The chemical problem at this site is how to cover exposed hydrophobic and aromatic side chains while accommodating the charges around them and the backbone of a loop that runs between helices. The target is a DUF1858 domain-containing protein from Thermoflexus, and the binder is an antibody Fv.

Target sequence: MIDPEWSIEELMERYPASREILVRYGMWCPVCTLSGLETLADAARVYGVEIERLIREIESKARASS

Starting Fv: VH: QVQLVQSGAEVKKPGSSVKVSCKASGGILRKYLISWVRQAPGQGLEWMGWILSLFSITNYAQKFQGRVIITADESSNTAYMELNSLKSEDTAVYYCAKHDEEPIDESRFQRLTGLDIWGQGTMVTVSS VL: DIVLTQTPLSLPVSLGDQASISCRSSQSVLFNNGNPRFHWYLQKPGQSPKLLIYKVSKRASGVPDRFSGSGSGTDFTLKISRVEAEDLGVYFCSQNGYGLDSTFGAGTKLELK

Backbone model:
Amino acid sequence: MIDPEWSIEELMERYPASREILVRYGMWCPVCTLSGLETLADAARVYGVEIERLIREIESKARASS
Amino acid sequence: QVQLVQSGAEVKKPGSSVKVSCKASGGILRKYLISWVRQAPGQGLEWMGWILSLFSITNYAQKFQGRVIITADESSNTAYMELNSLKSEDTAVYYCAKHDEEPIDESRFQRLTGLDIWGQGTMVTVSS
Amino acid sequence: DIVLTQTPLSLPVSLGDQASISCRSSQSVLFNNGNPRFHWYLQKPGQSPKLLIYKVSKRASGVPDRFSGSGSGTDFTLKISRVEAEDLGVYFCSQNGYGLDSTFGAGTKLELK
């Protein structure tokens, strides 16, 4: 259900559990919470992370938190 | 320009708790990843945990799980580390420190790096 | 947990010597895209640690070019080309790879013979 083209801000709003996963991957963009321009796909590309693995970890964390 | 100033030295009895403060100036603490690190006399550095107040998340070293509580008060720009059930082996200097960050080339994404700004340290002595 | 093993634990030198400190990690220290989060700190007596080298080889602000860091994977080295009196103290290697959980080596005391 997670769309790689969501902004980081939208991802965190829809999946609050993503915050911890992103930080643990060292994905750090304070301005992303202000602009809404950077996407999950952008982050995966810049940090060299496989997007499908990142999505699975976020979804898994979200299920455990519910 | 960022500075971290810690609370003063404390002498504690075994079984009690200590809460050390770390006030930031020259920057906004809620945006920093803040770690707590301790050093027993004549010993090396031991990481205890970190806090990112912006997202209300913390992480603790396994050794300290259940005994350490790291918090922040954004209105006072201050982080806190509380260590409970103190023992003599908890006698140490306790530091707060902030992770630095650097831009990644053409993007607005940042890369977290080492601990570039350290507090002056707080000596906590646990003795009967 | 990742364990960092520093050698030597004590390194006696004369001023002007080249010094070399090794740090071995129990697991590969990797960050995304192969950019390892491995750092060196110097702690002088009575002071807080100070960041010396970050990301294996980058000198922190104000660090003289006689300091150099190198290595990859599990083996890392800090070199001082010509030791000066202000370089004396304890050097710690550190990593904050996965989860940003930090670990430190036991330290290497650089001291005069």
């Amino acid at each position: 259900m997670i769309d790689p083209e969501w902004s980081i801000e939208e991802l965190m709003e829809r999946y609050p559990a993503s915050r911890e996963i992103l930080v643990r991957y060292g994905m750090w963009c304070p301005v992303c919470t202000l602009s809404g321009l950077e996407t999950l796909a952008d982050a995966a590309r810049v940090y060299g992370v496989e997007i499908e693995r990142l999505i699975r970890e976020i979804e898994s964390k979200a299920r455990a938190s519910s | 320009q960022v500075q971290l100033v810690q609370s003063g030295a404390e002498v504690k009895k075994p079984g009690s708790s200590v809460k050390v403060s770390c006030k930031a100036s020259g920057g906004i603490l809620r945006k920093y990843l803040i770690s707590w690190v301790r050093q027993a006399p004549g010993q090396g550095l031991e990481w205890m945990g970190w806090i990112l107040s912006l997202f209300s998340i913390t992480n603790y070293a396994q050794k300290f799980q259940g005994r350490v509580i790291i918090t922040a008060d954004e209105s006072s720009n201050t982080a806190y580390m509380e260590l409970n059930s103190l023992k003599s082996e908890d006698t140490a200097v306790y530091y707060c420190a902030k992770h630095d960050e650097e831009p990644i080339d053409e993007s607005r994404f940042q890369r977290l790096t080492g601990l570039d700004i350290w507090g002056q340290g707080t000596m906590v002595t646990v003795s009967s | 947990d990742i364990v960092l093993t520093q050698t030597p634990l004590s390194l006696p030198v004369s001023l002007g010597d080249q010094a070399s400190i090794s740090c071995r990690s129990s697991q590969s220290v990797l960050f995304n895209n192969g950019n390892p989060r491995f750092h060196w700190y110097l702690q002088k007596p009575g002071q807080s640690p100070k960041l010396l080298i970050y990301k294996v080889s980058k000198r922190a602000s104000g660090v003289p070019d006689r300091f150099s860091g190198s290595g990859s994977g599990t083996d890392f080295t800090l070199k001082i080309s010509r030791v000066e009196a202000e370089d004396l103290g304890v050097y710690f290697c550190s990593q904050n790879g996965y989860g940003l959980d930090s670990t430190f080596g036991a330290g290497t005391k650089l001291e005069l013979k």

Numbering is sequential along each chain rather than by an antibody scheme. Binder residues carry VH or VL, and unprefixed residues belong to the target. All structures and changes in binding are computed, and none has been checked by experiment.

At the outset, VH CDR-H2 lies against M12, R19, E20 and V23. CDR-H3 spans the loop around W28 and the helix bearing V46 and Y47, while VL approaches R24, Y25 and G48. Each step edits the template, meaning the best design so far.

## Step 1: CDR-H3 and CDR-L1

Here's the takeaway for VH R108N, VH Q110Y and VL R37S: predicted binding improves. VH N108 trades the arginine's salt bridge with E38 for a hydrogen bond and lets go of S35. VH Y110 keeps the backbone bonds to W28 and Y47 and adds packing on P30, a natural partner for an aromatic ring. VL S37 has no steady contact, but VH L112 gains a backbone bond to G26 and VL D101 a salt bridge to R24. All three edits enter the template.

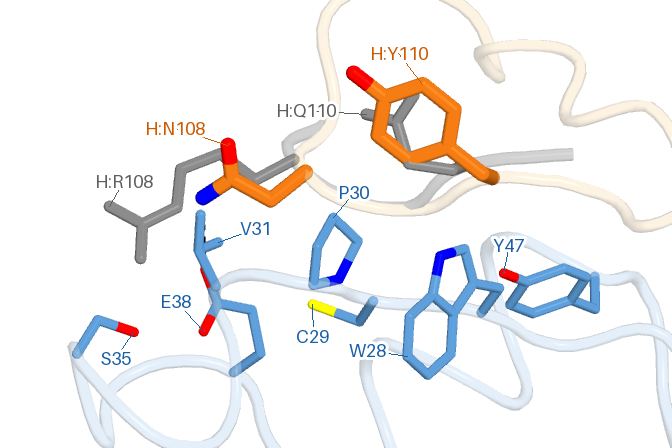
VH R108N and Q110Y near target W28, P30, E38 and Y47, with old side chains gray, new ones orange and target residues blue. Throughout, dashed lines are the polar contacts of just the one model drawn; the text goes by what most predictions agree on, which may be fewer bonds.

## Step 2: VH 109 and CDR-L3

The VH F109Y, VL G99I and VL L100F substitutions sharply reduce predicted affinity. VH F109 packs among C29, C32, E38, D42, A43, V46 and Y47. Tyrosine hydrogen-bonds to E38 but loses both cysteines and D42, suggesting that the hydroxyl displaces the ring. VL I99 gains packing on R24, while VL F100 loses V23. The template stays.

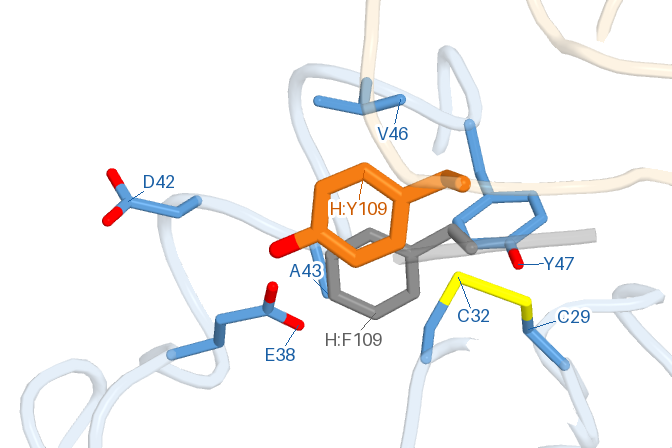
VH F109Y among target C29, C32, E38, D42, A43, V46 and Y47.

## Step 3: Around the W28 loop

When you put VH L54I, VH Y110N, VH L112V and VL Y98W into the template, predicted affinity falls. VH N110 retains the backbone bond to Y47 but releases W28 and P30, and the shorter VH V112 loses G26. VH I54 shifts from W28 to P30, and VL W98 picks up Y25. The weakened hold on the loop is the likely cost, and the VL D101 salt bridge goes too.

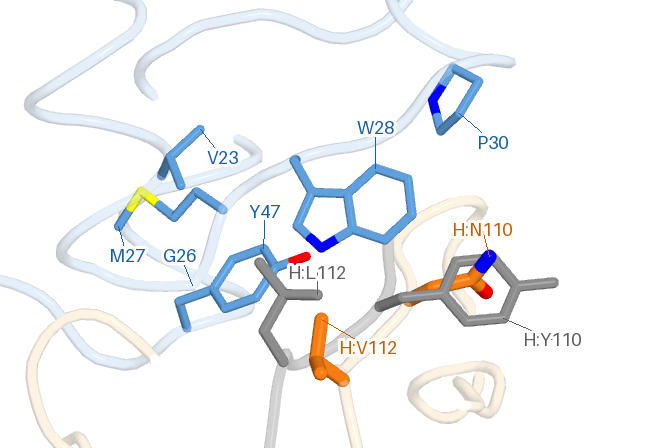
VH Y110N and L112V beside target G26, W28, P30 and Y47.

## Step 4: VH 101, VH 110 and VL 31

For VH E101D, VH Y110S and VL F31K, the takeaway is that modelled binding deteriorates badly. VH E101 hydrogen-bonds to W28 and packs against it, whereas aspartate, a methylene shorter, makes no steady contact. VH S110 only grazes G26 and Y47, and VL 31 is off the target either way. Stripping partners from W28 probably explains the drop.

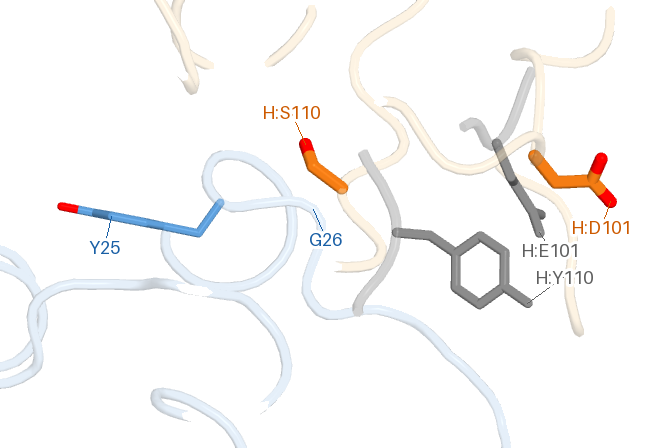
VH Y110S and E101D near target Y25 and G26, with the old binder laid onto the new pose.

## Step 5: Aliphatic side chains in VH

Together, VH F55I, E101M, F109V and R111I greatly reduce expected affinity. The variant has no reliable pose, so only the old contacts can guide us. VH R111 is peripheral, but the other edits remove the ring covering M12, R19 and V23, the ring beside V46 and Y47, and a hydrogen bond to W28.

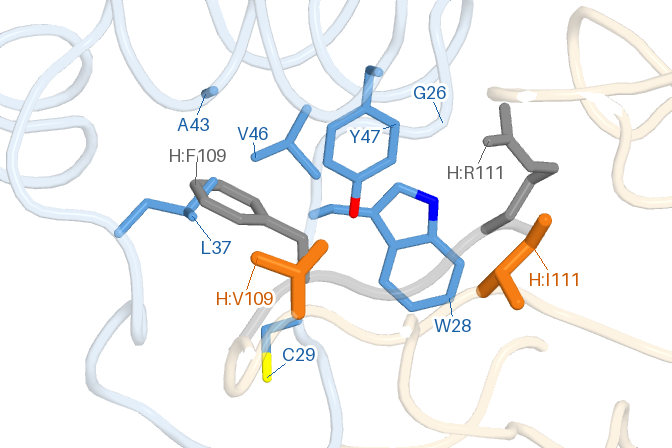
VH F109V and R111I with target W28, C29, A43, V46 and Y47.

## Step 6: VH 55, 107 and 109

Put VH F55I, S107Y and F109L into the template and predicted affinity falls steeply. Again the complex cannot be placed with confidence. Both phenylalanines become aliphatic, which may preserve hydrophobicity without the shape the surface needs. A tyrosine at VH 107, where serine only skims V46, brings no rescue.

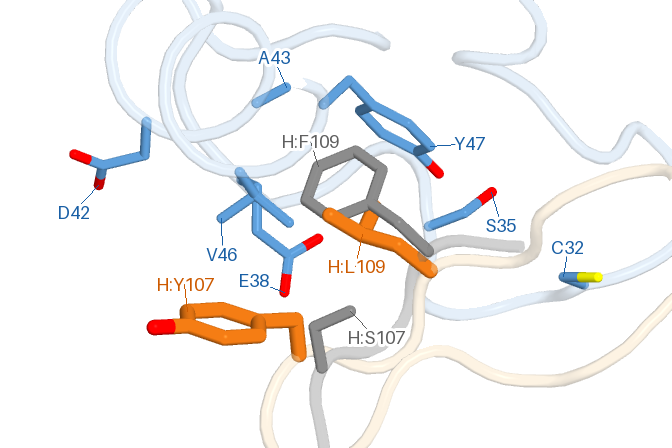
VH F109L and S107Y with target C32, E38, A43, V46 and Y47.

## Step 7: Both chains at the loops

Here's the takeaway for VH L54V, VH L112T, VL N33M and VL Y98E: computed binding deteriorates. VH V54 hardly reaches W28, and VH T112 gives up both G26 and W28. VL N33 hydrogen-bonds to the Y47 backbone and packs on G48, but methionine lacks the amide and loses contact. VL 98 remains marginal. Several modest losses seem to accumulate, and the template is unchanged.

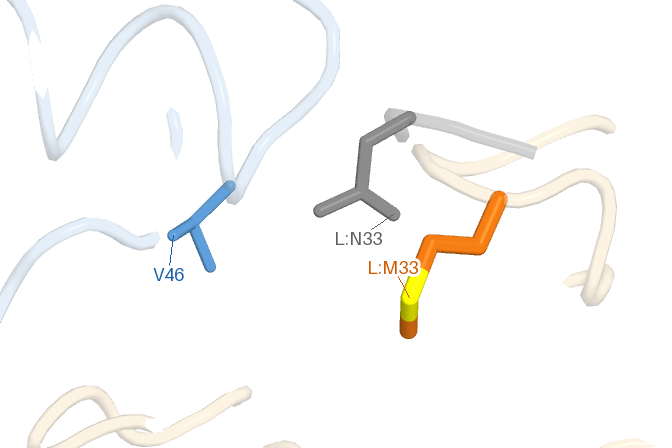
VL N33M near target V46, with the old binder laid onto the new pose.

## Step 8: VH 55 and the middle of CDR-H3

The VH F55D, N108M, F109A and Y110N substitutions greatly reduce modelled affinity. VH D55 forms a salt bridge with R19 but abandons M12, V23 and W28. VH A109 keeps only Y47, VH N110 exchanges W28 and P30 for C32, and VH M108 loses V31 and E38. An added ion pair is apparently poor compensation for three aromatic rings.

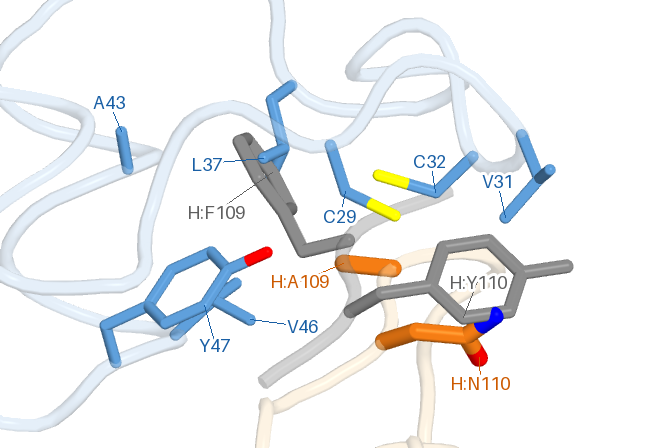
VH F109A and Y110N facing target C29, C32, A43, V46 and Y47.

## Step 9: Revisiting the starting residues

When you put in VH N108R, VH Y110Q, VL S37R and VL S102A, expected affinity falls. This reverses step 1, with one extra edit at a position off the target. VH R108 recovers the E38 salt bridge and VL R37 bonds to the Y25 backbone, but VH Q110 loses W28 and P30, and VH L112 loses G26. The grip on the loop seems worth more than these polar gains.

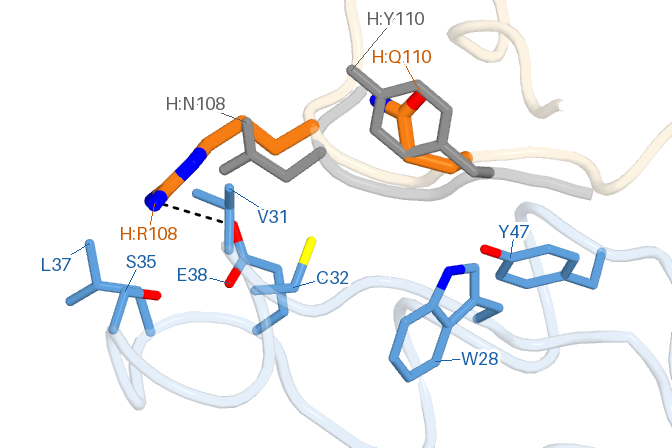
VH N108R and Y110Q near target W28, V31, E38 and Y47.

## Step 10: VH 55, VH 109 and VL 36

The takeaway for VH F55W, VH F109L and VL P36T is that predicted binding deteriorates. The larger VH W55 reaches L22 and T33 but leaves W28. VH L109 holds E38, V46 and Y47 while losing C29, C32, D42 and A43, so leucine appears to fill this pocket incompletely. VL 36 has no steady contact before or after.

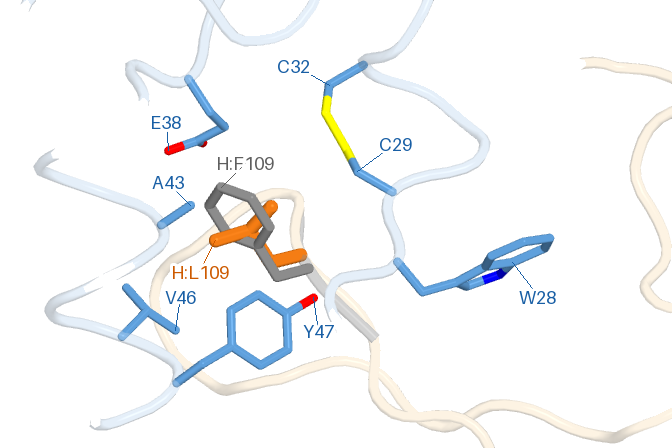
VH F109L among target C29, C32, E38, A43, V46 and Y47.

## Step 11: Three rings and a lysine

The set VH K31H, VH W50F, VH Y110E and VL F31L sharply reduces computed affinity. No dependable pose emerges. VH W50 ordinarily covers V23 and R24, and glutamate at VH 110 would put a charge where a ring lies on W28 and P30. Either could hurt, whereas position 31 makes little contact in either chain.

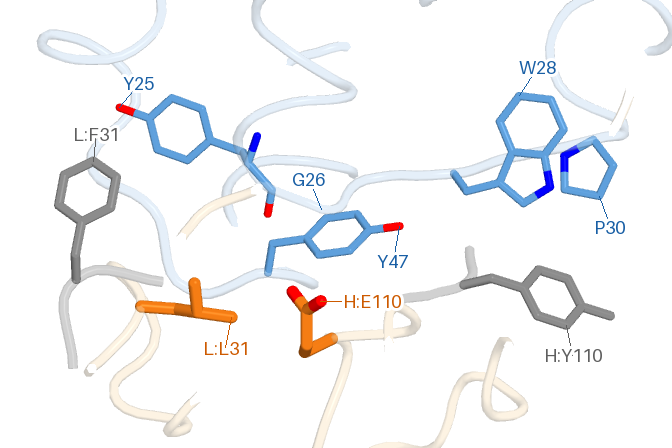
VH Y110E and VL F31L near target Y25, W28, P30 and Y47, with the variant laid onto the template's pose.

## Step 12: CDR-H1 and CDR-H3

With VH K31N, E101P, E106G and F109R in the binder, predicted affinity falls a long way. The binding mode is again uncertain. Arginine brings charge to a pocket that held a phenyl ring, and proline cannot reproduce the VH E101 hydrogen bond to W28. VH 31 and 106 have little contact to lose, though glycine and proline could also reshape CDR-H3.

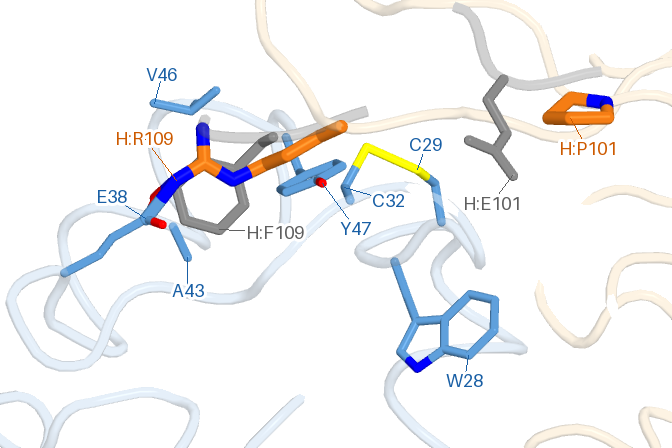
VH F109R and E101P with target W28, C29, C32, E38, V46 and Y47.

## Step 13: The edges of the interface

Here's the takeaway for VH I57L, VH S107T, VL N32T and VL S37M: modelled binding improves. VH L57 keeps E20 and V23. VH T107, with its extra methyl, now packs on V46, and VL T32 moves from the fringe of Y25 onto R53. VL M37 stays off the target. Added packing around an intact center plausibly accounts for the gain, and all four edits join the template.

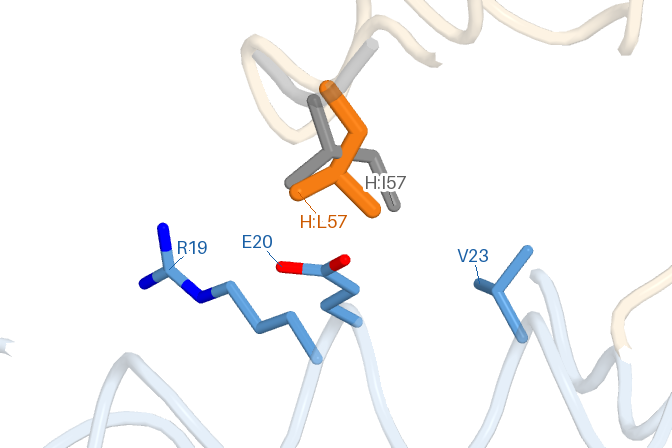
VH I57L against target R19, E20 and V23.

## Step 14: Along CDR-H3

The VH I104T, T107I, N108T and L112N substitutions greatly reduce expected affinity. VH T104 retains V46 and Y47, but VH I107 leaves V46, VH T108 keeps E38 without V31, and VH N112 loses G26 and W28. VH E106 gains a salt bridge to R45 while approaching the like charge of E38. Even the unedited VH F109 sheds C29 and D42, which suggests that CDR-H3 has shifted.

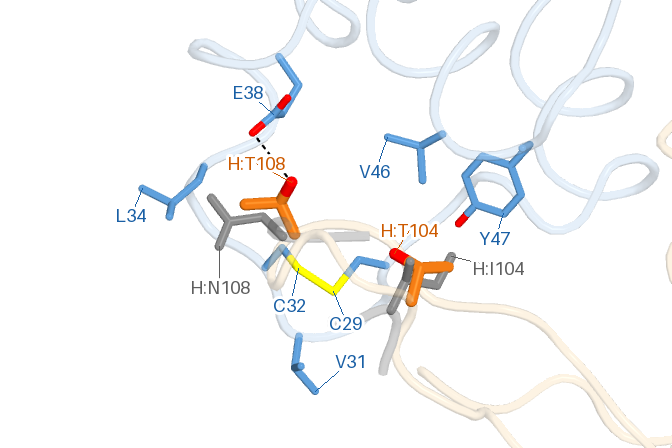
VH N108T and I104T near target V31, E38, V46 and Y47.

## Step 15: CDR-H2, CDR-H3 and VL 32

When you introduce VH F55W, VH N108R, VH F109S and VL T32N, computed affinity falls sharply. VH W55 keeps the old contacts and adds T33, but VH S109 touches only Y47, VH R108 loses E38, and VL N32 swaps R53 for Y25. VH Y110 also loses its packing on W28 and P30, as though it needs the neighboring ring for support.

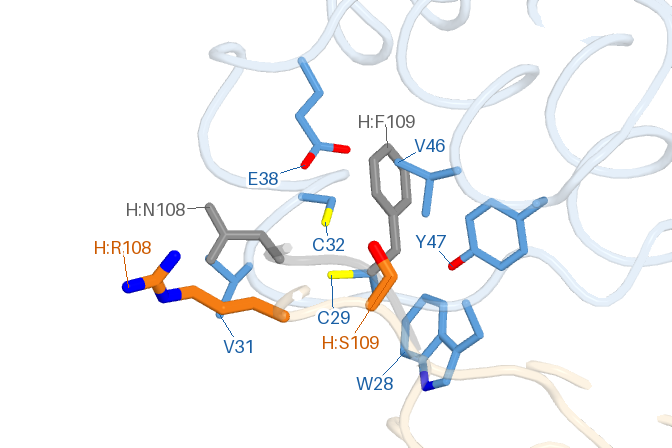
VH F109S and N108R beside target W28, V31, C32, E38, V46 and Y47.

## Step 16: Polar positions in CDR-H3 and VL 97

For VH D100Y, VH D105P, VH N108L and VL G97S, the takeaway is that predicted binding improves. VH L108 gives up E38 and keeps V31, a good match for an aliphatic side chain. The other three positions make no steady contact before or after, so the contacts do not explain the gain. Proline may stiffen CDR-H3, but that is conjecture. All four edits are carried forward.

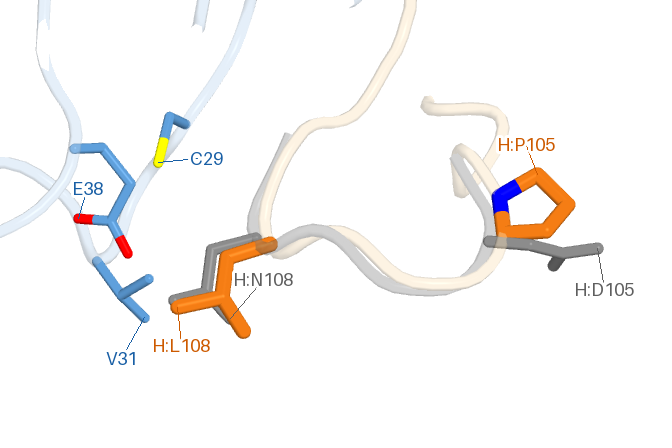
VH N108L and D105P near target C29, V31 and E38.

## Step 17: VH 108, VH 112 and VL

The VH L108S, VH L112F, VL L30E and VL D101I substitutions are roughly neutral for predicted affinity. VH F112 preserves the leucine's hold on G26 and W28, and VH S108 trades V31 for a hydrogen bond to E38. VL I101 loses the R24 salt bridge, perhaps offset by a new backbone bond from VL G99 to R24. VL 30 remains off the target. The template stays.

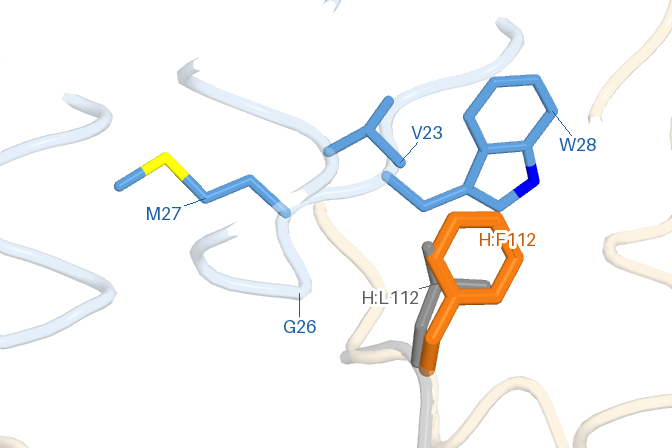
VH L112F beside target V23, G26, M27 and W28.

## What the target wants

The best design is the template from step 16, predicted to bind far better than the start, with moderate confidence in its interface. It carries VH I57L, D100Y, D105P, S107T, R108L and Q110Y, plus VL N32T, R37M and G97S.

Final Fv: VH: QVQLVQSGAEVKKPGSSVKVSCKASGGILRKYLISWVRQAPGQGLEWMGWILSLFSLTNYAQKFQGRVIITADESSNTAYMELNSLKSEDTAVYYCAKHYEEPIPETLFYRLTGLDIWGQGTMVTVSS VL: DIVLTQTPLSLPVSLGDQASISCRSSQSVLFTNGNPMFHWYLQKPGQSPKLLIYKVSKRASGVPDRFSGSGSGTDFTLKISRVEAEDLGVYFCSQNSYGLDSTFGAGTKLELK

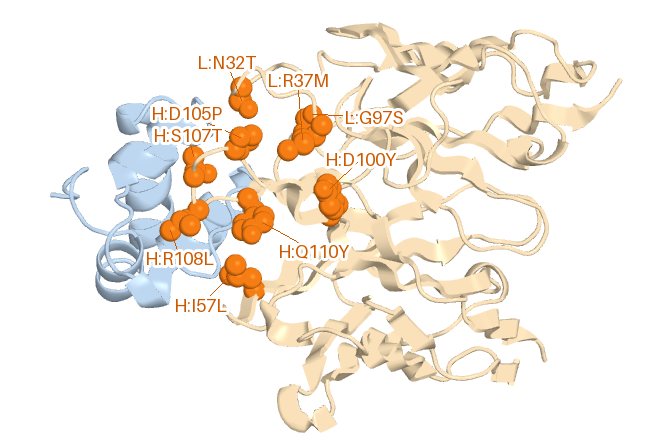
The final complex, with the target pale blue, the binder pale orange and side chains that differ from the start as orange spheres.

Because edits come in groups, the evidence for any one position rests on recurring patterns. The predictions most consistently favor phenylalanine at VH 109, filling the pocket bounded by C29, C32, A43, V46 and Y47. Every variant replacing it fares worse, even with tyrosine or leucine. They also favor tyrosine at VH 110 over W28 and P30, and a large hydrophobic residue at VH 112, leucine or phenylalanine, with both positions bonding to the loop's backbone.

VH F55 over M12, R19 and V23, and VH E101 against W28, look worth keeping, although neither is changed without VH 109 or 110 changing too. At the edges, the favored design places nonpolar surface from VH L57, I104, T107 and L108 against V23, V46 and V31. Salt bridges to E38 and R24 appear dispensable. Above all, the predictions argue against shrinking or charging the central aromatic side chains, or gaining an ion pair at the expense of packing on the W28 loop.